# Minibinder substitutions against a DUF2118 domain-containing protein from Archaeoglobus

Target sequence: MQMRELDFRTIKEEWVHVHLEDGTVIRFKSVLTRVFDTGQRDPIGEVIYRIDSQNVVVARAPDELKGQPSEFIPPIHEIAKKKRPTAVKIRAIVGDEWNEYELEDGSRIRIKTVITKVLRLDGYFDAYGNPIYVIQSQMVVAT

Starting binder sequence: HNLTFAEKIENVKKTALRLLDKGELKAAVNFLFQAGAHYASQGDYDVADRILKYWKKLNLVEKRAEGVPEEEVMKKAHAVVRGMQ

Here is the predicted structure of the unmutated complex.
């Protein structure tokens, strides 16, 4: 079964600001990269798509959480293994989380990346001095 | 038009071209993504969005490279980056 890749046009794809309870703001954008018609149809005959996307995730921590940029940052799973990550609650999400695209087959699709959990890893800092954050999310596709 | 915007784009373009001239397509793709993230970290979303637009195009060239002669892939990659403005 050969999937067919579709061209698309971006109607809406905005930056979203995720305010965390620790005072950090995550600047987030979900970027659609590829779309495929799977050749499968749902029970009412609508196309089932495969969606490939990439998230842009940039943390802006308050000064009290910043530290010296690390010369080496181990793989995330190794950091988490040595010290339990801190779950950080989402205080607010500002911006329109729904992206919208027009596909070459004439369809319009809306995609929301729902952030379900945010973890802060201790002991390492990125090039900007921010802690390392890990985001867990799910994609919701609507037509 | 803001010359500061244009200078930022030109600097990113120059670096991406240098990587492509060395044959380093994957590095150029990663560089554009990281440059976009950098400007987003500065709150310069107009620049970030412009860079990410070309990152998407270059990323697609790289992802579709399987079964394509390397010379053709690199020509397409150069065309994407040379079009940055």
């Amino acid at each position: 079964m050969q999937m067919r890749e579709l061209d698309f046009r971006t109607i809406k794809e905005e930056w979203v600001h995720v305010h965390l309870e620790d005072g950090t703001v995550i600047r987030f954008k979900s970027v659609l990269t590829r779309v495929f018609d799977t050749g499968q149809r749902d029970p009412i005959g609508e196309v089932i798509y495969r969606i490939d996307s990439q998230n842009v995730v940039v943390a802006r921590a308050p000064d009290e959480l910043k530290g010296q940029p690390s010369e080496f940052i181990p793989p995330i799973h190794e950091i988490a293994k040595k010290k339990r990550p801190t779950a950080v609650k989402i205080r607010a999400i500002v911006g329109d989380e729904w992206n919208e695209y027009e596909l070459e087959d004439g369809s319009r699709i809306r995609i929301k990346t729902v952030i379900t959990k945010v973890l802060r890893l201790d002991g390492y800092f990125d090039a900007y001095g921010n802690p390392i954050y890990v985001i867990q999310s799910q994609m919701v596709v609507a037509t | 038009h803001n010359l500061t915007f244009a200078e930022k784009i030109e600097n990113v373009k120059k670096t991406a071209l240098r990587l492509l001239d060395k044959g380093e397509l994957k590095a150029a793709v990663n560089f554009l993504f990281q440059a976009g993230a950098h400007y987003a970290s500065q709150g310069d979303y107009d620049v970030a969005d412009r860079i990410l637009k070309y990152w998407k195009k270059l990323n697609l060239v790289e992802k579709r490279a399987e079964g394509v002669p390397e010379e053709e892939v690199m020509k397409k990659a150069h065309a994407v980056v040379r079009g940055m403005q």

The site is mostly β-strand. It offers nonpolar surface at target Trp15, Val31 and Val56, among charged residues such as Glu13, Arg27, Lys29 and Arg34. The 85-residue binder meets it with helices 2 and 3. All structures and binding effects here are predictions from computer models, not measurements. Each trial is compared with the baseline, the best design up to that point.

## Helix 3 and its junction with helix 2

Leu52Met is computed to be unfavorable. In helix 3, leucine rests against target Trp15 and Val56, while methionine reaches only Val56. The branched side chain probably fills this nonpolar space better.

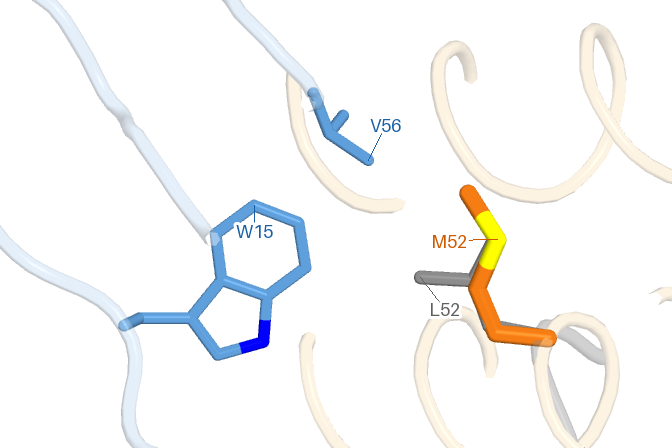
Leu52Met beside target Trp15 and Val56, with the old side chain gray, the new one orange and target residues blue. Throughout, dashed lines are the polar contacts of just the one model drawn; the text goes by what most predictions agree on, which may be fewer bonds.

Ser41Lys + Tyr45Phe + Trp55Tyr + Asn59Pro gives a large predicted loss. The model finds no reliable placement, so the new contacts are unknown. Phenylalanine lacks the hydroxyl of Tyr45, a residue that hydrogen-bonds to target His17 and Arg27. Lysine adds positive charge near target Arg27 and Arg60, and proline could distort helix 3. Any of these might contribute.

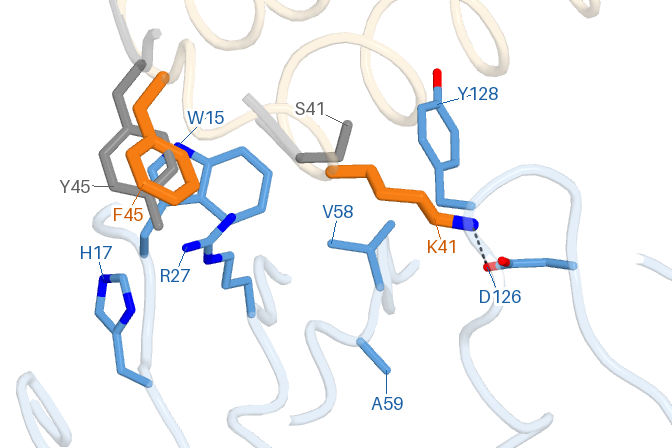
Ser41Lys and Tyr45Phe with target Trp15, His17, Arg27 and Tyr128.

Lys63Tyr comes out as a predicted loss. The helix 3 lysine only grazes target Arg34, whereas tyrosine lies against it and forms a hydrogen bond. Binder Arg64 also loses its like-charge approach to that arginine. These changes look helpful and do not explain the result.

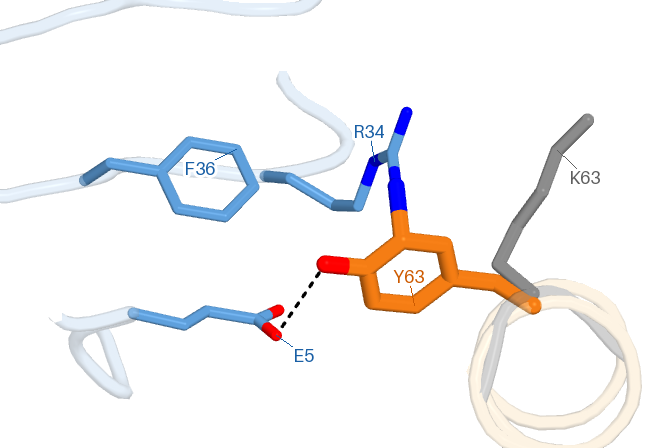
Lys63Tyr near target Glu5, Arg34 and Phe36.

Trp55Tyr on its own is computed to be strongly favorable and becomes the baseline. Tryptophan in helix 3 covers target Val31, Thr33 and Gln54, but tyrosine only brushes the last two. Binder Phe33 also loses its packing on target Gln54. The contacts alone do not account for the gain, though a smaller ring may let the helix settle more comfortably on the strands.

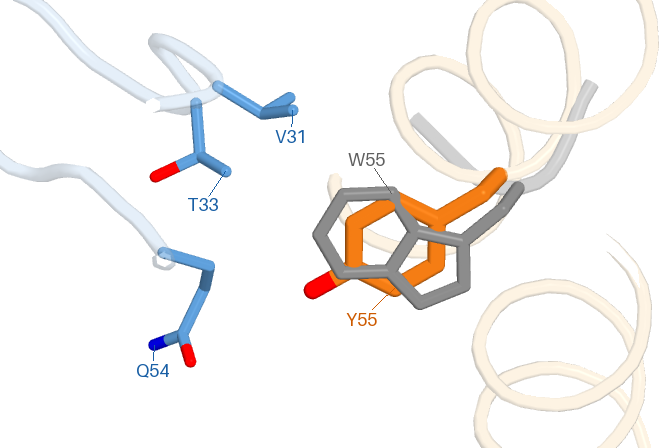
Trp55Tyr beside target Val31, Thr33 and Gln54.

Lys53Glu + Glu70Val brings a predicted gain, and both substitutions are carried forward. Lys53 has no lasting target contact, while glutamate hydrogen-bonds to target Thr10 despite the like charge of nearby Glu13. Position 70, in helix 4, stays off the interface. Binder Tyr55 now packs against target Val31 and Thr33, and binder Phe33 regains target Gln54. Near target Arg34, binder Leu60 stops packing and Arg64 no longer sits close. The new hydrogen bond is a plausible cause, but neither substitution is tested alone.

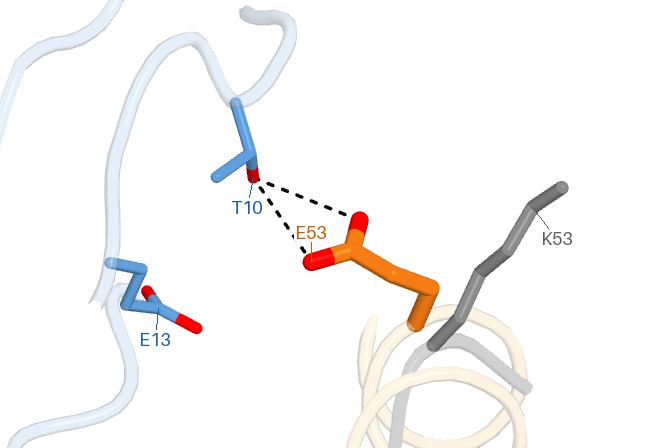
Lys53Glu with target Thr10 and Glu13.

For Tyr55Arg + Leu60Phe, the predicted loss is large, and no dependable binding arrangement emerges. Arginine replaces the ring lying on target Val31 and Thr33 with a flexible, charged chain. Phenylalanine adds bulk where leucine skims target Glu5, Thr33 and Arg34. Either could disturb the seating of helix 3.

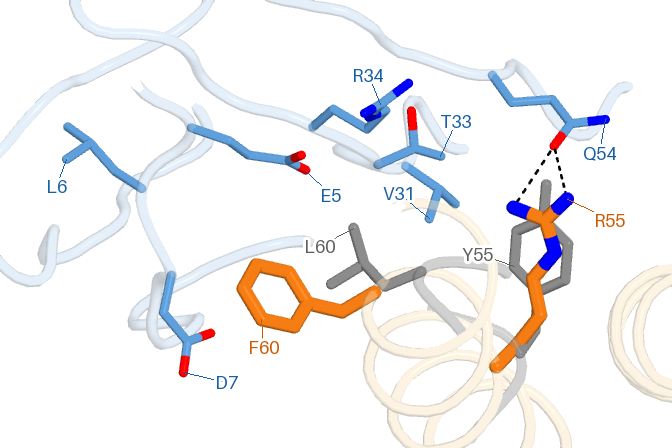
Tyr55Arg and Leu60Phe near target Glu5, Val31, Thr33 and Arg34.

## Helix 2 and the patch around target Arg27

Phe33Trp + Ala37Tyr + Ser41Asp + Gln42Gly is computed to be strongly unfavorable. In helix 2, Trp33 adds contacts with target Val31 and Asn55, and Tyr37 spreads over target Val56 to Val58, hydrogen-bonding to the Val57 backbone. Asp41 loses the backbone hydrogen bond to target Arg60, and Gly42 no longer brushes target Tyr128.

The binder shifts, separating His38 from target Tyr128, Leu52 from target Val56 and Tyr55 from target Val31. The larger rings may win their contacts by displacing others, and glycine may weaken the helix.

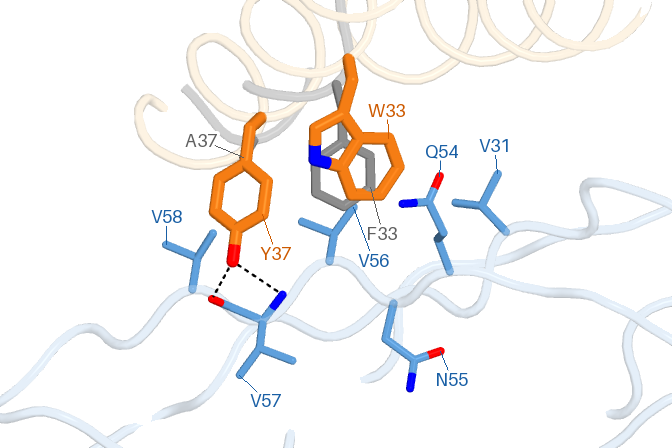
Phe33Trp and Ala37Tyr against target Val31 and Gln54 through Val58.

A large predicted loss follows Ala37Val + Ser41Ala + Tyr45His + Glu53Asp. Valine, like alanine, makes only glancing contact with target Val56 and Val58. Ala41 loses the hydrogen bonds to target Arg27, Arg60 and Tyr128. His45 still rests on target Trp15 and Arg27 but bonds to neither His17 nor Arg27. The shorter Asp53 does not hold target Thr10, and Tyr55 leaves target Val31. The combined loss of polar contacts is a likely explanation.

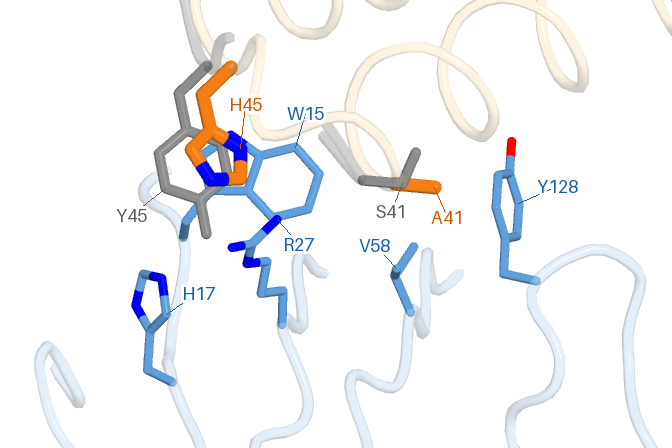
Tyr45His and Ser41Ala with target Trp15, His17, Arg27 and Tyr128.

His38Ile + Tyr45Glu + Arg64Lys + Arg82Glu is also computed to be very unfavorable. Isoleucine cannot keep the hydrogen bond to target Tyr128. Glu45 bonds to target His17 and forms a salt bridge with Arg27, but packs only on Trp15. Lys64 pairs with target Asp7 alone, where arginine also holds Glu5, and position 82 stays out of contact. Binder Ser41, Glu53 and Lys56 lose contacts with target Arg27, Thr10 and Phe8, respectively. The new salt bridge apparently cannot offset all this.

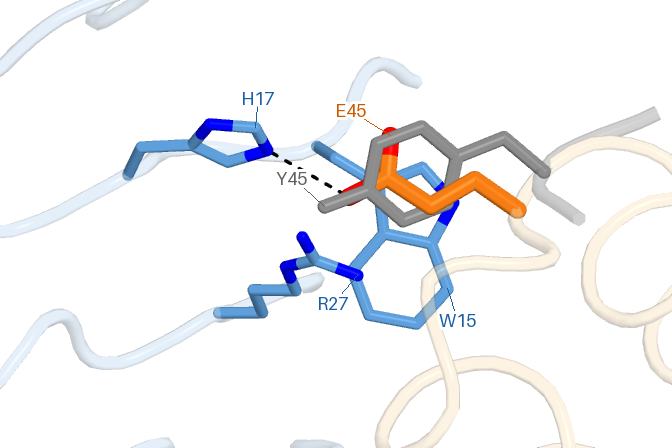
Tyr45Glu beside target Trp15, His17 and Arg27.

## The outer positions and the patch around target Trp15

Gln85Ser is computed to be about neutral, and the baseline stands. Neither side chain at the binder's C-terminus makes a persistent target contact, which fits the result.

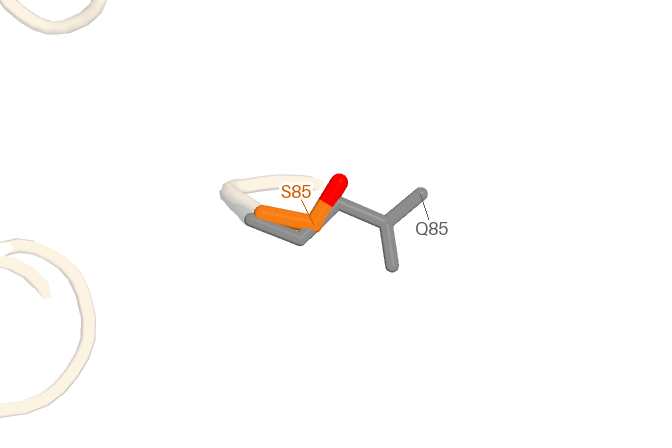
Gln85Ser, with no target residue close enough to draw.

Gln42Met + Asp49Glu produces a large predicted loss. Met42 still grazes target Arg27 but no longer Tyr128. In helix 3, Glu49 keeps aspartate's hydrogen bond to target Trp15 and salt bridge with Lys29, and adds packing on Trp15. However, it also approaches the negative charge of target Glu14. Further along, binder Glu53, Tyr55 and Lys56 lose contacts with target Thr10, Val31 and Phe8, while Arg64 returns near target Arg34. The longer acid may nudge the helix out of place, although Met42 could share responsibility.

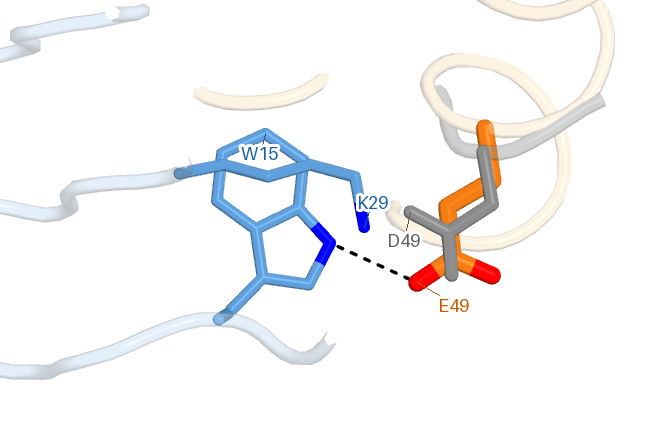
Asp49Glu with target Trp15 and Lys29.

Val12Thr + Lys75Arg + His78Tyr + Gln85Ser is computed to be favorable, and all four enter the baseline. They lie in helix 1, helix 4 and the tail, with no sustained target contact before or after, so contacts offer no explanation. An indirect effect on the binder's fold is possible. Since Gln85Ser alone is about neutral, the gain probably involves the other three.

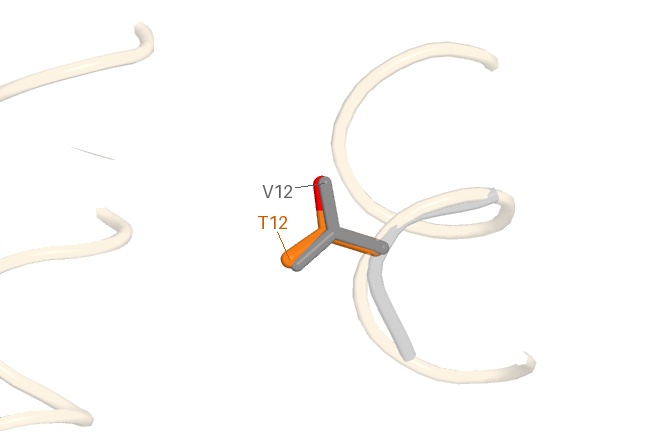
Val12Thr, with no target residue within drawing range.

## The central face of helices 2 and 3

With Phe33Tyr + Ala40Arg, the model gives a large predicted loss. In the baseline, Phe33 packs against target Gln54 and Val56, while Ala40 sits on target Trp15 and bonds to Arg27 through its backbone. The variant docks differently: Tyr33 bonds to the backbone of target Ser70, and Arg40 brushes target Phe72, Ile73 and Pro75. Arginine may be too large and too positive for alanine's place, but the added hydroxyl could matter too.

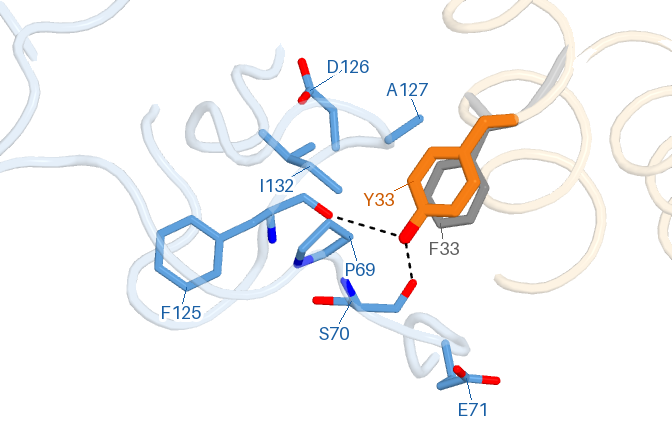
Phe33Tyr near target Pro69, Ser70 and Glu71, with the old binder laid onto the new pose.

Ala40Val + Asp49Thr + Leu60Asp + Arg64Tyr is computed to be strongly unfavorable, and its placement is uncertain. Valine may crowd target Trp15, and threonine cannot form the salt bridge with target Lys29. Asp60 brings negative charge near target Glu5, while Tyr64 removes the positive charge that pairs with target Glu5 and Asp7. Their separate effects are unknown.

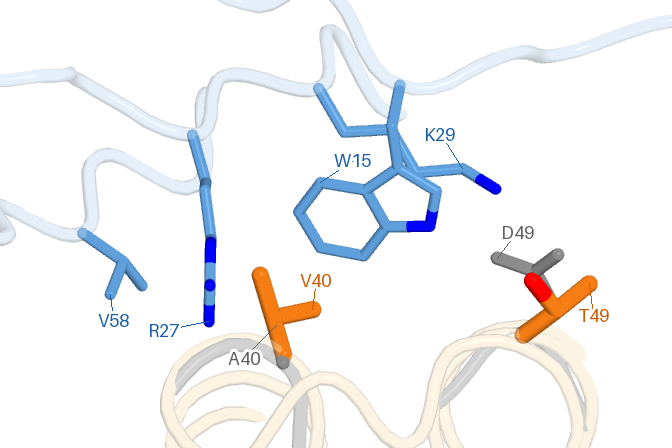
Ala40Val and Asp49Thr near target Trp15, Arg27 and Lys29, with the variant laid onto the earlier pose.

His38Thr + Tyr45Trp + Lys56Leu + Arg64Asn yields a large predicted loss, again without a trustworthy docked structure. Baseline Lys56 packs on target Phe8 and Val31, hydrogen-bonds to Thr10 and pairs with Glu13. Leucine could supply only the packing. Asn64 likewise gives up salt bridges, Thr38 may fall short of target Tyr128, and Trp45 changes the ring's size and hydrogen-bonding geometry.

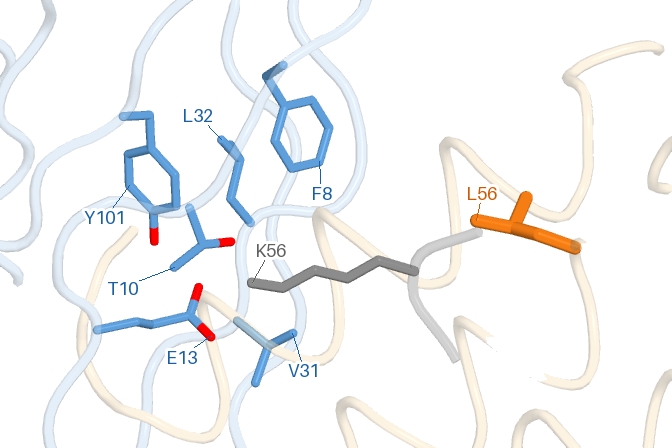
Lys56Leu near target Phe8, Thr10, Glu13 and Val31, with the variant laid onto the earlier pose.

Tyr45Gln alone is computed to be strongly unfavorable. Tyrosine lies against target Trp15, His17 and Arg27 and hydrogen-bonds to the latter two. With glutamine, the binder adopts a different pose in which this residue touches target Pro75. This suggests that tyrosine's ring and hydroxyl together anchor the binder, consistent with the losses in the combinations carrying Phe, His, Glu or Trp here.

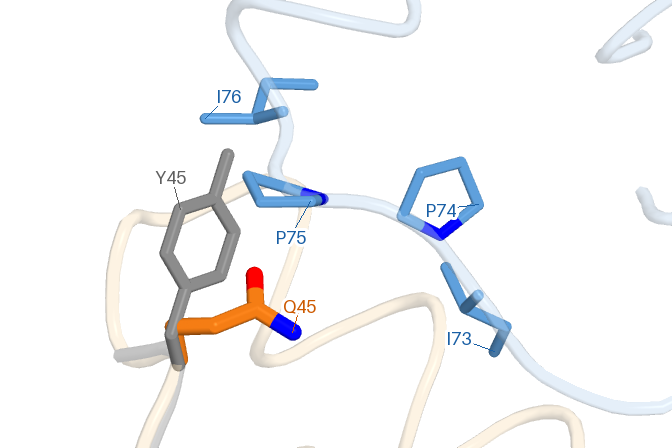
Tyr45Gln near target Ile73 through Ile76, with the old binder laid onto the new pose.

## The interface as a whole

The best design carries Val12Thr + Lys53Glu + Trp55Tyr + Glu70Val + Lys75Arg + His78Tyr + Gln85Ser. It shows a large predicted gain over the start, and its interface is modelled with confidence.

Final binder sequence: HNLTFAEKIENTKKTALRLLDKGELKAAVNFLFQAGAHYASQGDYDVADRILEYYKKLNLVEKRAEGVPVEEVMRKAYAVVRGMS

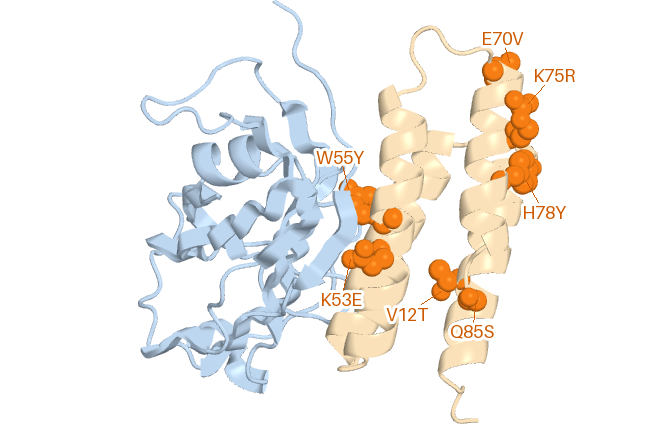
The final complex, with the target pale blue, the binder pale orange and side chains that differ from the start as orange spheres.

The predictions favor a binder with tyrosine at 45 against target Trp15, His17 and Arg27, and leucine rather than methionine at 52 between target Trp15 and Val56. Over target Val31 and Thr33, they prefer tyrosine to tryptophan at 55. Single substitutions support each of these choices.

Combined substitutions suggest, less firmly, keeping Phe33 on target Gln54 and Val56, small residues at 37, 40 and 41, and His38 bonded to target Tyr128. Along helix 3, the favored design pairs Asp49 with target Lys29, Glu53 with target Thr10, Lys56 with target Glu13, and Arg64 with target Glu5 and Asp7. The predictions argue against crowding helix 2, stripping out these polar partners or placing tyrosine at 63. On this target, extra contacts alone do not reliably improve predicted binding.